User: The target is a GIY-YIG domain-containing protein from Alphaproteobacteria: MKDWFVYVLLNGAHIAYTGIALDVEDRLARHNAGEGAKFTRGRGPWRLAHVEGPLSHGDALRREMAIKRDGAFKRALKRSGV

The starting minibinder is: QHTAKNYALALIFGLNLGTITAGIPDAVREAGKEKDKGAKEYFEKAVEKLKERKGEEIKVLGSDETVSADTLIAELESALKALQ

Modelled complex:
Amino acid sequence: MKDWFVYVLLNGAHIAYTGIALDVEDRLARHNAGEGAKFTRGRGPWRLAHVEGPLSHGDALRREMAIKRDGAFKRALKRSGV
Amino acid sequence: QHTAKNYALALIFGLNLGTITAGIPDAVREAGKEKDKGAKEYFEKAVEKLKERKGEEIKVLGSDETVSADTLIAELESALKALQ
């Protein structure tokens, strides 16, 4: 039930992408292979900047939405150099 | 299993925010029982980060509860022994 993770990726231009997955490393590899999402294609390489979980699917979706709307949080991730 | 790696990643990144997700200590113990050797290095990194916060209380995400860093270190080191 609680097996979802929310993640944030950064690329070399400090662009952030937020998503959810059951397996974050597999999902990252798919983004970097151009198989992830339209937004991430051609903008790689992507690296992990943040991971949260385990969460229920619904909680992961809600957290994903909150992160997408939270510019201050994403700017903090860029500053921390994670 | 890849699940243990995901738990370790969530712990490592959560510590940057001073939080952990509920269920992480139990998930670490479960991964230790399942021979997920791929998670070992990630758990070791998590212990290193926790030792930087020794003596601190760490907030559990989505609740008012905290867990001491010392308790988490003990649980992670126990899980690491189970992987060896």
């Amino acid at each position: 039930m609680k097996d979802w993770f929310v993640y944030v990726l950064l690329n070399g231009a400090h662009i952030a992408y937020t998503g959810i997955a059951l397996d974050v490393e597999d999902r990252l590899a798919r983004h970097n292979a151009g198989e992830g999402a339209k937004f991430t294609r051609g903008r790689g390489p992507w690296r992990l900047a943040h991971v949260e979980g385990p969460l229920s699917h619904g909680d992961a979706l809600r957290r994903e939405m909150a992160i997408k709307r939270d510019g201050a949080f994403k700017r903090a991730l860029k500053r921390s150099g994670v | 299993q890849h699940t243990a790696k995901n738990y370790a990643l969530a712990l490592i990144f959560g510590l940057n925010l001073g939080t952990i997700t509920a269920g992480i200590p139990d998930a670490v113990r479960e991964a230790g029982k399942e021979k997920d050797k791929g998670a070992k290095e990630y758990f070791e990194k998590a212990v290193e980060k926790l030792k930087e916060r020794k003596g601190e209380e760490i907030k559990v995400l989505g609740s008012d509860e905290t867990v001491s860093a010392d308790t988490l270190i003990a649980e992670l080191e126990s899980a690491l022994k189970a992987l060896q």

Where do they meet?

Reply: The binder's first helix lies against the target's strands, at F5 and L48 to E52, and reaches the neighbouring L22 to E25 stretch and the G53 and P54 loop. All structures here are computed, and each outcome is a prediction about binding rather than a measurement. Every mutant is compared with the parent sequence, the best design up to that point.

User: What does N6->H do in the first helix?

Reply: Predicted affinity falls sharply. Binder N6 rests against target F5 and D23 and hydrogen-bonds to the backbone of L22 and V24. With histidine, no reliable binding arrangement emerges, perhaps because the ring cannot reproduce the amide's bonding geometry.

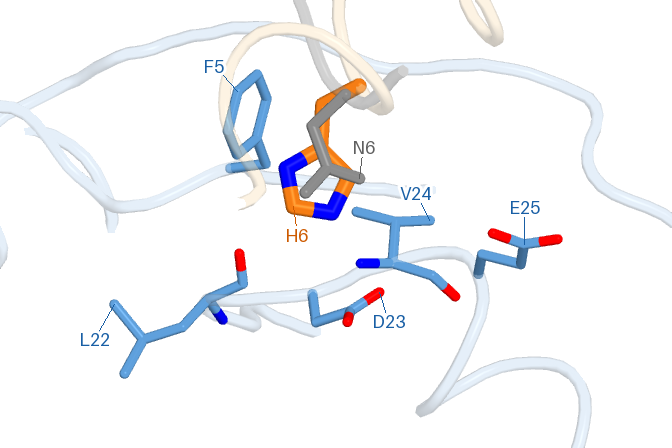
N6->H, with the old side chain gray, the new one orange, and target F5 and L22 to E25 blue. Throughout, dashed lines are the polar contacts of just the one model drawn; the text follows the consensus of the predictions, so the two can differ.

User: And F13->P, further along that helix?

Reply: This mutant ranks far worse. Binder F13 covers target L48 to V51 and V82, while the proline version cannot be placed with confidence. Proline removes a broad hydrophobic surface and probably distorts the helix too.

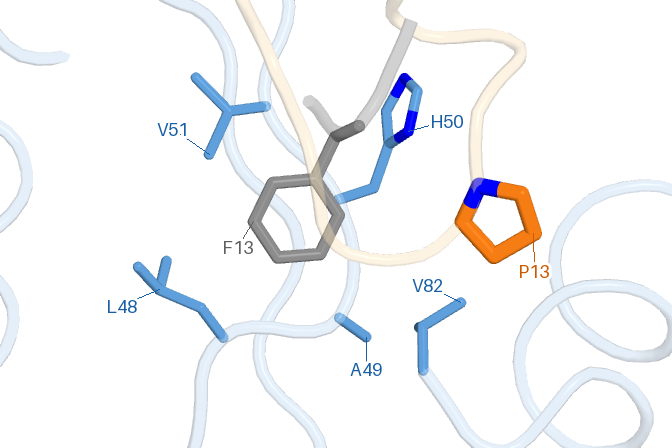
F13->P beside target L48 to V51 and V82.

User: What about Y42->K in the third helix?

Reply: It scores below the parent sequence. The tyrosine's hydrogen bond to target E25 becomes a salt bridge, but binder A10 loses target G53 and binder I24 loses target P54. The charge pair apparently does not make up for the looser packing.

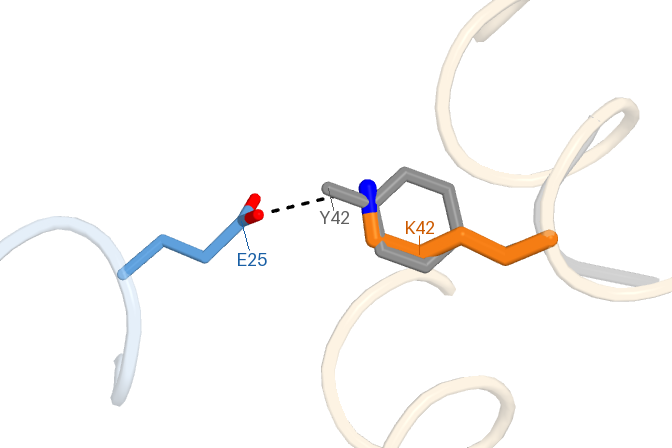
Y42->K beside target E25.

User: How does F13->K fare?

Reply: It is a much poorer predicted binder. Lysine still touches target L48, H50 and V51 and hydrogen-bonds to the L48 backbone, but gives up A49 and V82. Binder L17 gains target L77, while binder A10 loses target E52 and G53. This largely nonpolar patch seems to prefer a ring to a flexible, charged chain.

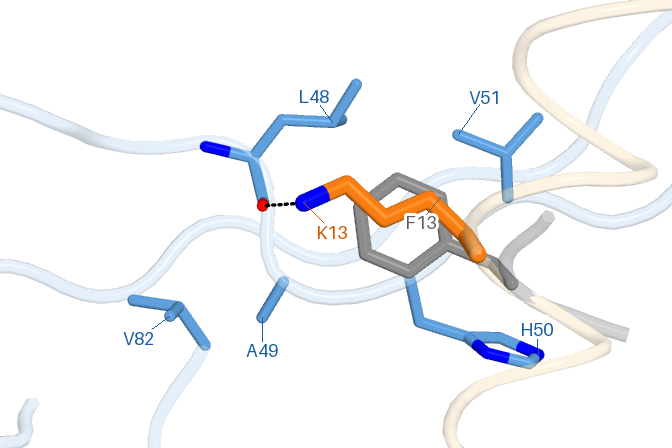
F13->K with target L48 to V51 and V82.

User: What happens with L9->I/A10->S in the first helix?

Reply: Predicted affinity rises, and this mutant becomes the parent sequence. Binder position 9 keeps target E25 and V51 but drops L48, and position 10 shifts from target F5, E52 and G53 to V51 and E52. Binder T3 now meets target F5 and P54, and binder K5 forms a salt bridge with target E25, although binder L17, T21 and I24 lose contacts. The helix may settle more favorably at its N-terminal end, but neither substitution can be credited alone.

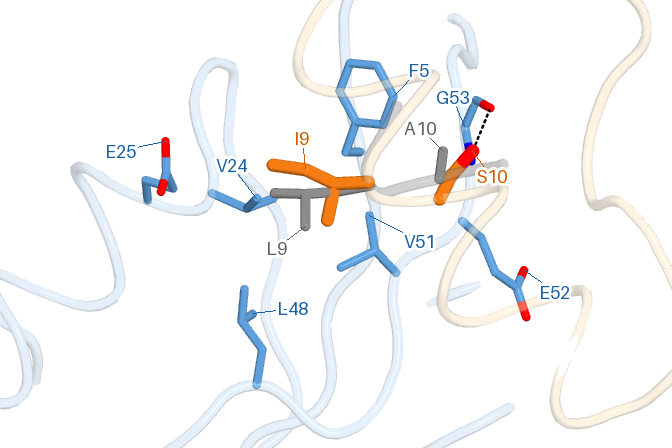
L9->I/A10->S among target F5, E25, L48 and V51 to G53.

User: From there, what about I9->E/S10->A?

Reply: It ranks far worse. The binder docks differently: its residue 9 leaves target E25 and V51 for a salt bridge with R63, and its residue 10 leaves V51 and E52 for F73. Repulsion between the new glutamate and target E25 is a plausible cause, since the starting design accommodates A10.

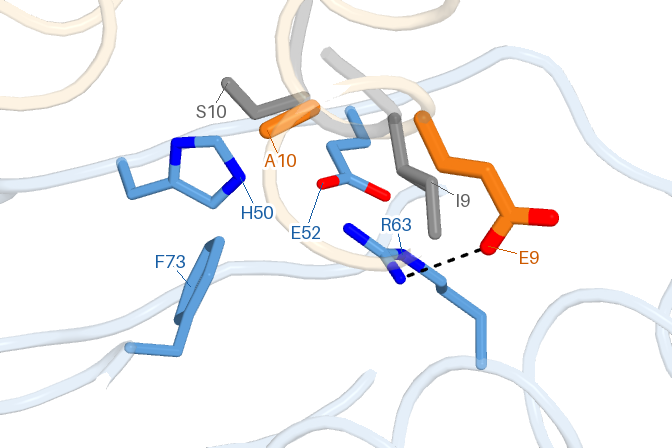
I9->E/S10->A with target H50, E52, R63 and F73.

User: And I9->L/S10->L?

Reply: The pair is expected to hurt badly. The parent's contacts with target E25, V51 and E52 give way to an uncertain placement. This mutant differs from the starting design only at position 10, which suggests that leucine is too bulky there.

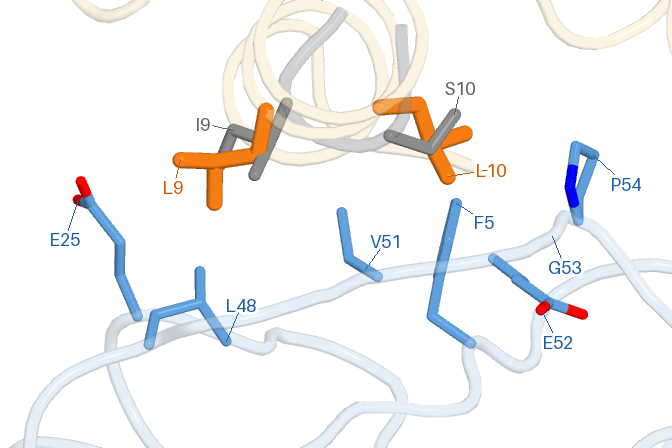
I9->L/S10->L near target F5, E25, L48 and V51 to P54.

User: What does Q1->L do at the binder's tip?

Reply: It scores far below the parent sequence. Neither side chain touches the target steadily, though binder T3 and P25 lose target P54, and binder T21 loses target E52. The contacts at position 1 do not explain the drop.

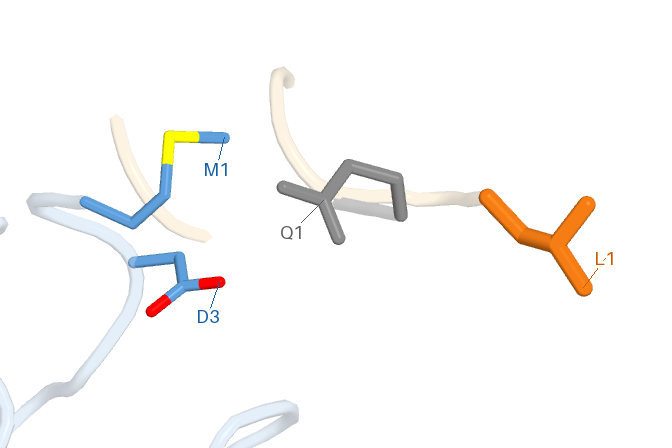
Q1->L with target M1 and D3.

User: How about L17->F in the first helix?

Reply: Predicted affinity falls steeply. Phenylalanine keeps leucine's contacts with target F73 and L77 and adds H50, and binder S10, T21 and I24 also gain contacts. However, binder H2 loses target D23, and binder T3 loses target F5 and P54. The larger ring may lever the binder's N-terminal end away.

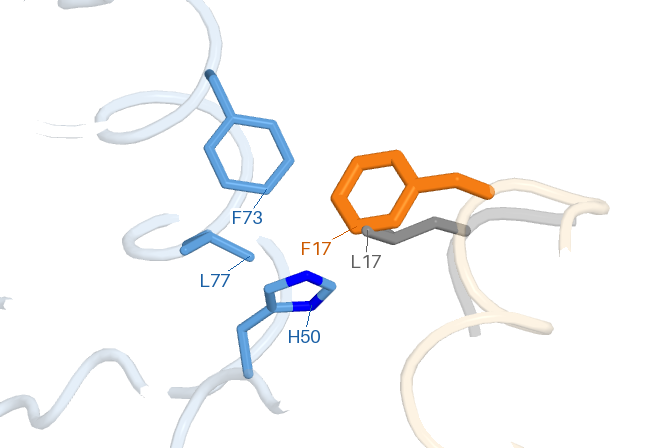
L17->F beside target H50, F73 and L77.

User: And S10->M?

Reply: It ranks much worse. Binder S10 sits against target V51 and E52, and methionine yields no dependable complex. As with leucine, there is probably too little room between helix and strand.

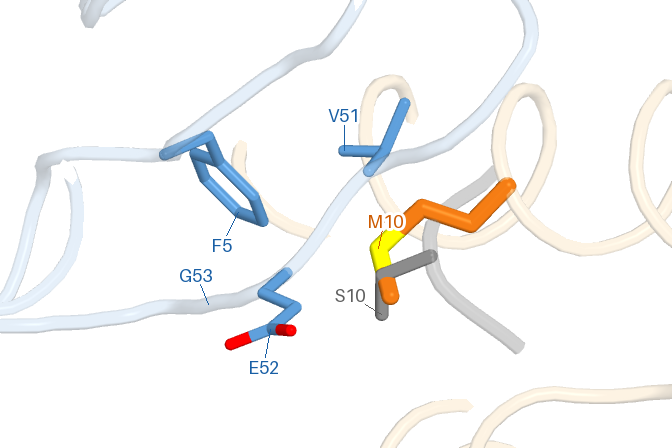
S10->M near target F5 and V51 to G53.

User: What comes of N6->L?

Reply: The mutant is a far poorer predicted binder. In the parent, binder N6 touches target F5 and V24 and bonds to the L22 and V24 backbone. Leucine is similar in size, but its side chain cannot hydrogen-bond, which may be why no convincing placement appears.

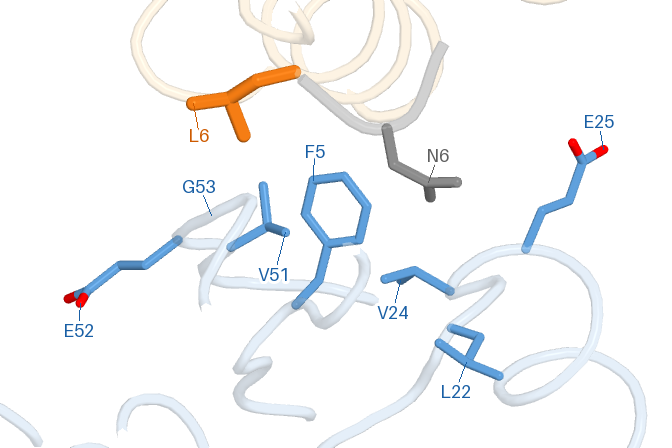
N6->L among target F5, L22, V24 and E25.

User: What about its neighbour, Y7->F?

Reply: This scores far below the parent sequence. Binder Y7 leans on target P54, and without its hydroxyl the docking becomes uncertain. That suggests the hydroxyl matters, though the contacts do not show why.

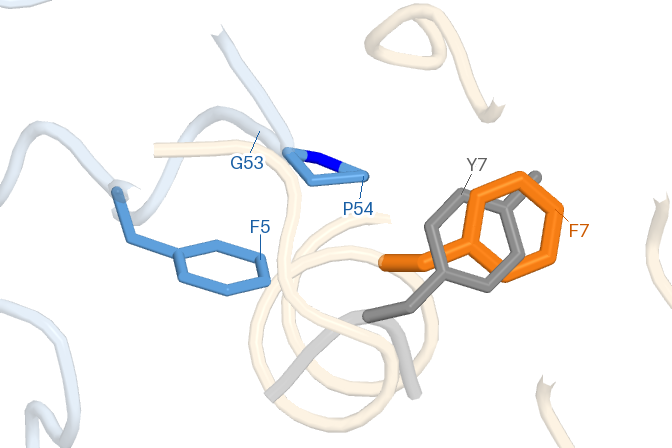
Y7->F with target F5, G53 and P54.

User: And N6->D?

Reply: It is expected to hurt greatly. No trustworthy complex remains in place of the one where binder N6 bonds to target L22 and V24. Aspartate keeps the shape but lacks the amide's hydrogen-bond donor and brings negative charge near target D23 and E25. Either could be responsible.

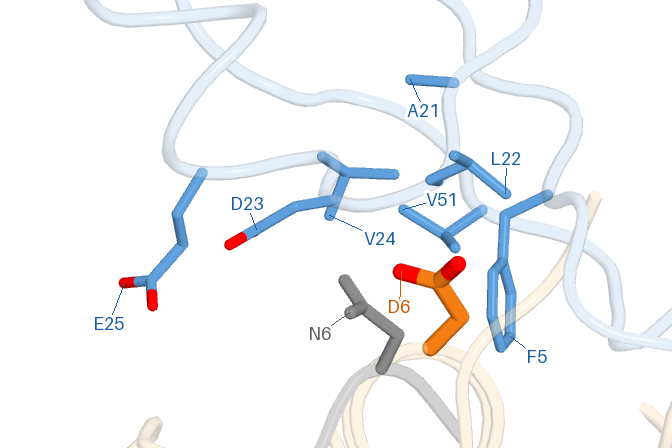
N6->D beside target F5, A21 to E25 and V51.

User: How does A22->F do, in the loop after the first helix?

Reply: It ranks far worse. Binder A22 only grazes target G53 and P54, whereas phenylalanine makes proper contact with P54. That gain leaves the decline unexplained.

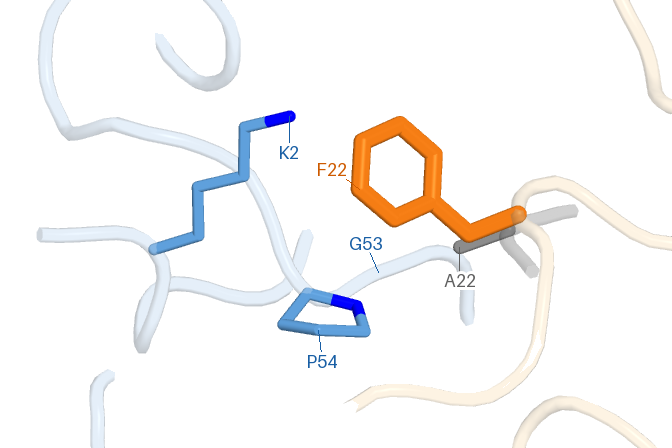
A22->F near target K2, G53 and P54.

User: What about S10->N/L61->D?

Reply: Predicted affinity falls a long way. In the parent, binder S10 meets target V51 and E52, and binder L61, in a loop, brushes target E52 and R63. The mutant has no well-defined placement. Crowding at position 10 or an added acid near target E52 could contribute, but their effects cannot be separated.

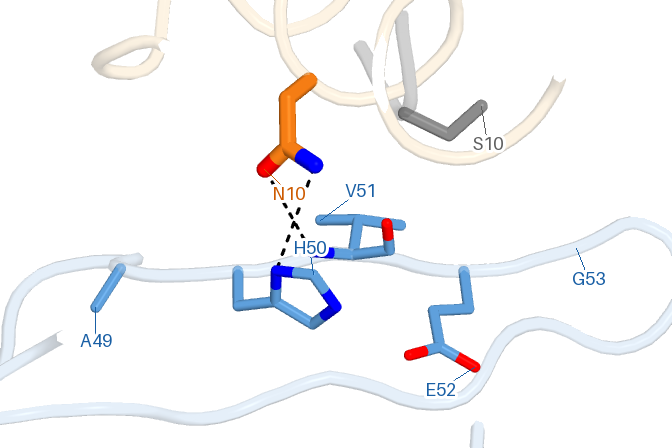
S10->N beside target A49 to G53.

User: And T21->S, in the loop after the first helix?

Reply: It scores above the parent sequence and is carried forward. Like threonine, serine touches target E52 and hydrogen-bonds to the G53 backbone. Losing a methyl group may ease the fit, but the unchanged contacts offer no explanation.

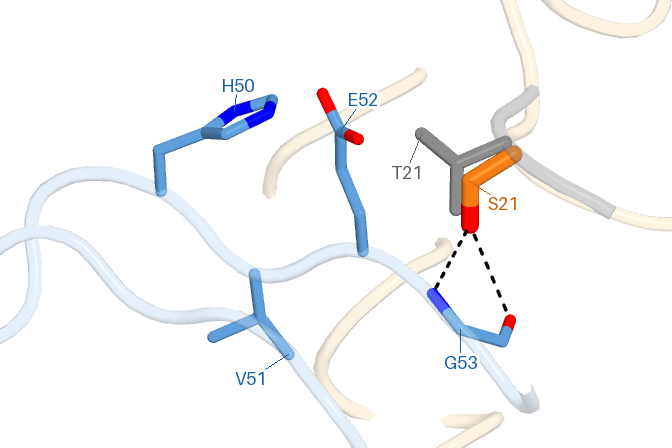
T21->S beside target H50 to G53.

User: Which design ranks best overall?

Reply: The one carrying L9->I/A10->S/T21->S, which ranks far better than the start and has a confidently predicted interface: QHTAKNYAISLIFGLNLGTISAGIPDAVREAGKEKDKGAKEYFEKAVEKLKERKGEEIKVLGSDETVSADTLIAELESALKALQ

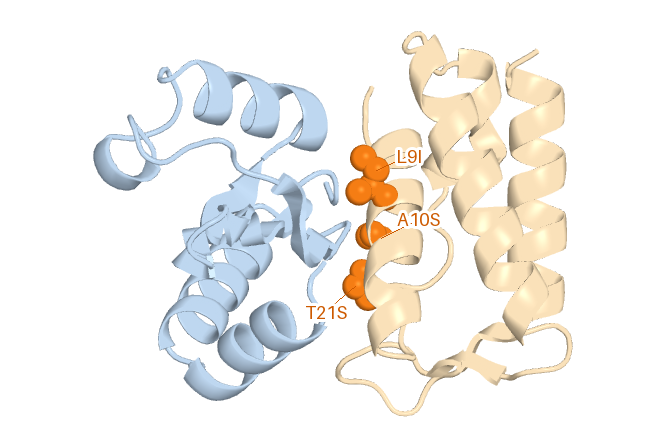
The whole final complex, with the target pale blue, the binder pale orange and the side chains that differ from the start as orange spheres.

User: So what does this target want from a binder?

Reply: The predictions favor a helix lying close along the target's strands. On the binder, that means asparagine at 6 to bond with the backbone of target L22 and V24, tyrosine at 7 against target F5 and P54, and phenylalanine at 13 over target L48 to V51. Isoleucine at 9 with a small serine at 10 suits the surface at target V51, and leucine ranks above phenylalanine at 17, beside target F73. Around this core, binder S21 bonds to the target's G53 backbone, while binder H2, K5 and Y42 provide polar or positive partners for the target's acidic D23 and E25.

The predictions disfavor bulk at binder positions 10 and 22, proline or lysine at 13, leucine at 1, lysine at 42 and probably an acid at 9. Even close analogues of N6 and Y7 fare badly, and an added contact or salt bridge does not by itself mean stronger predicted binding.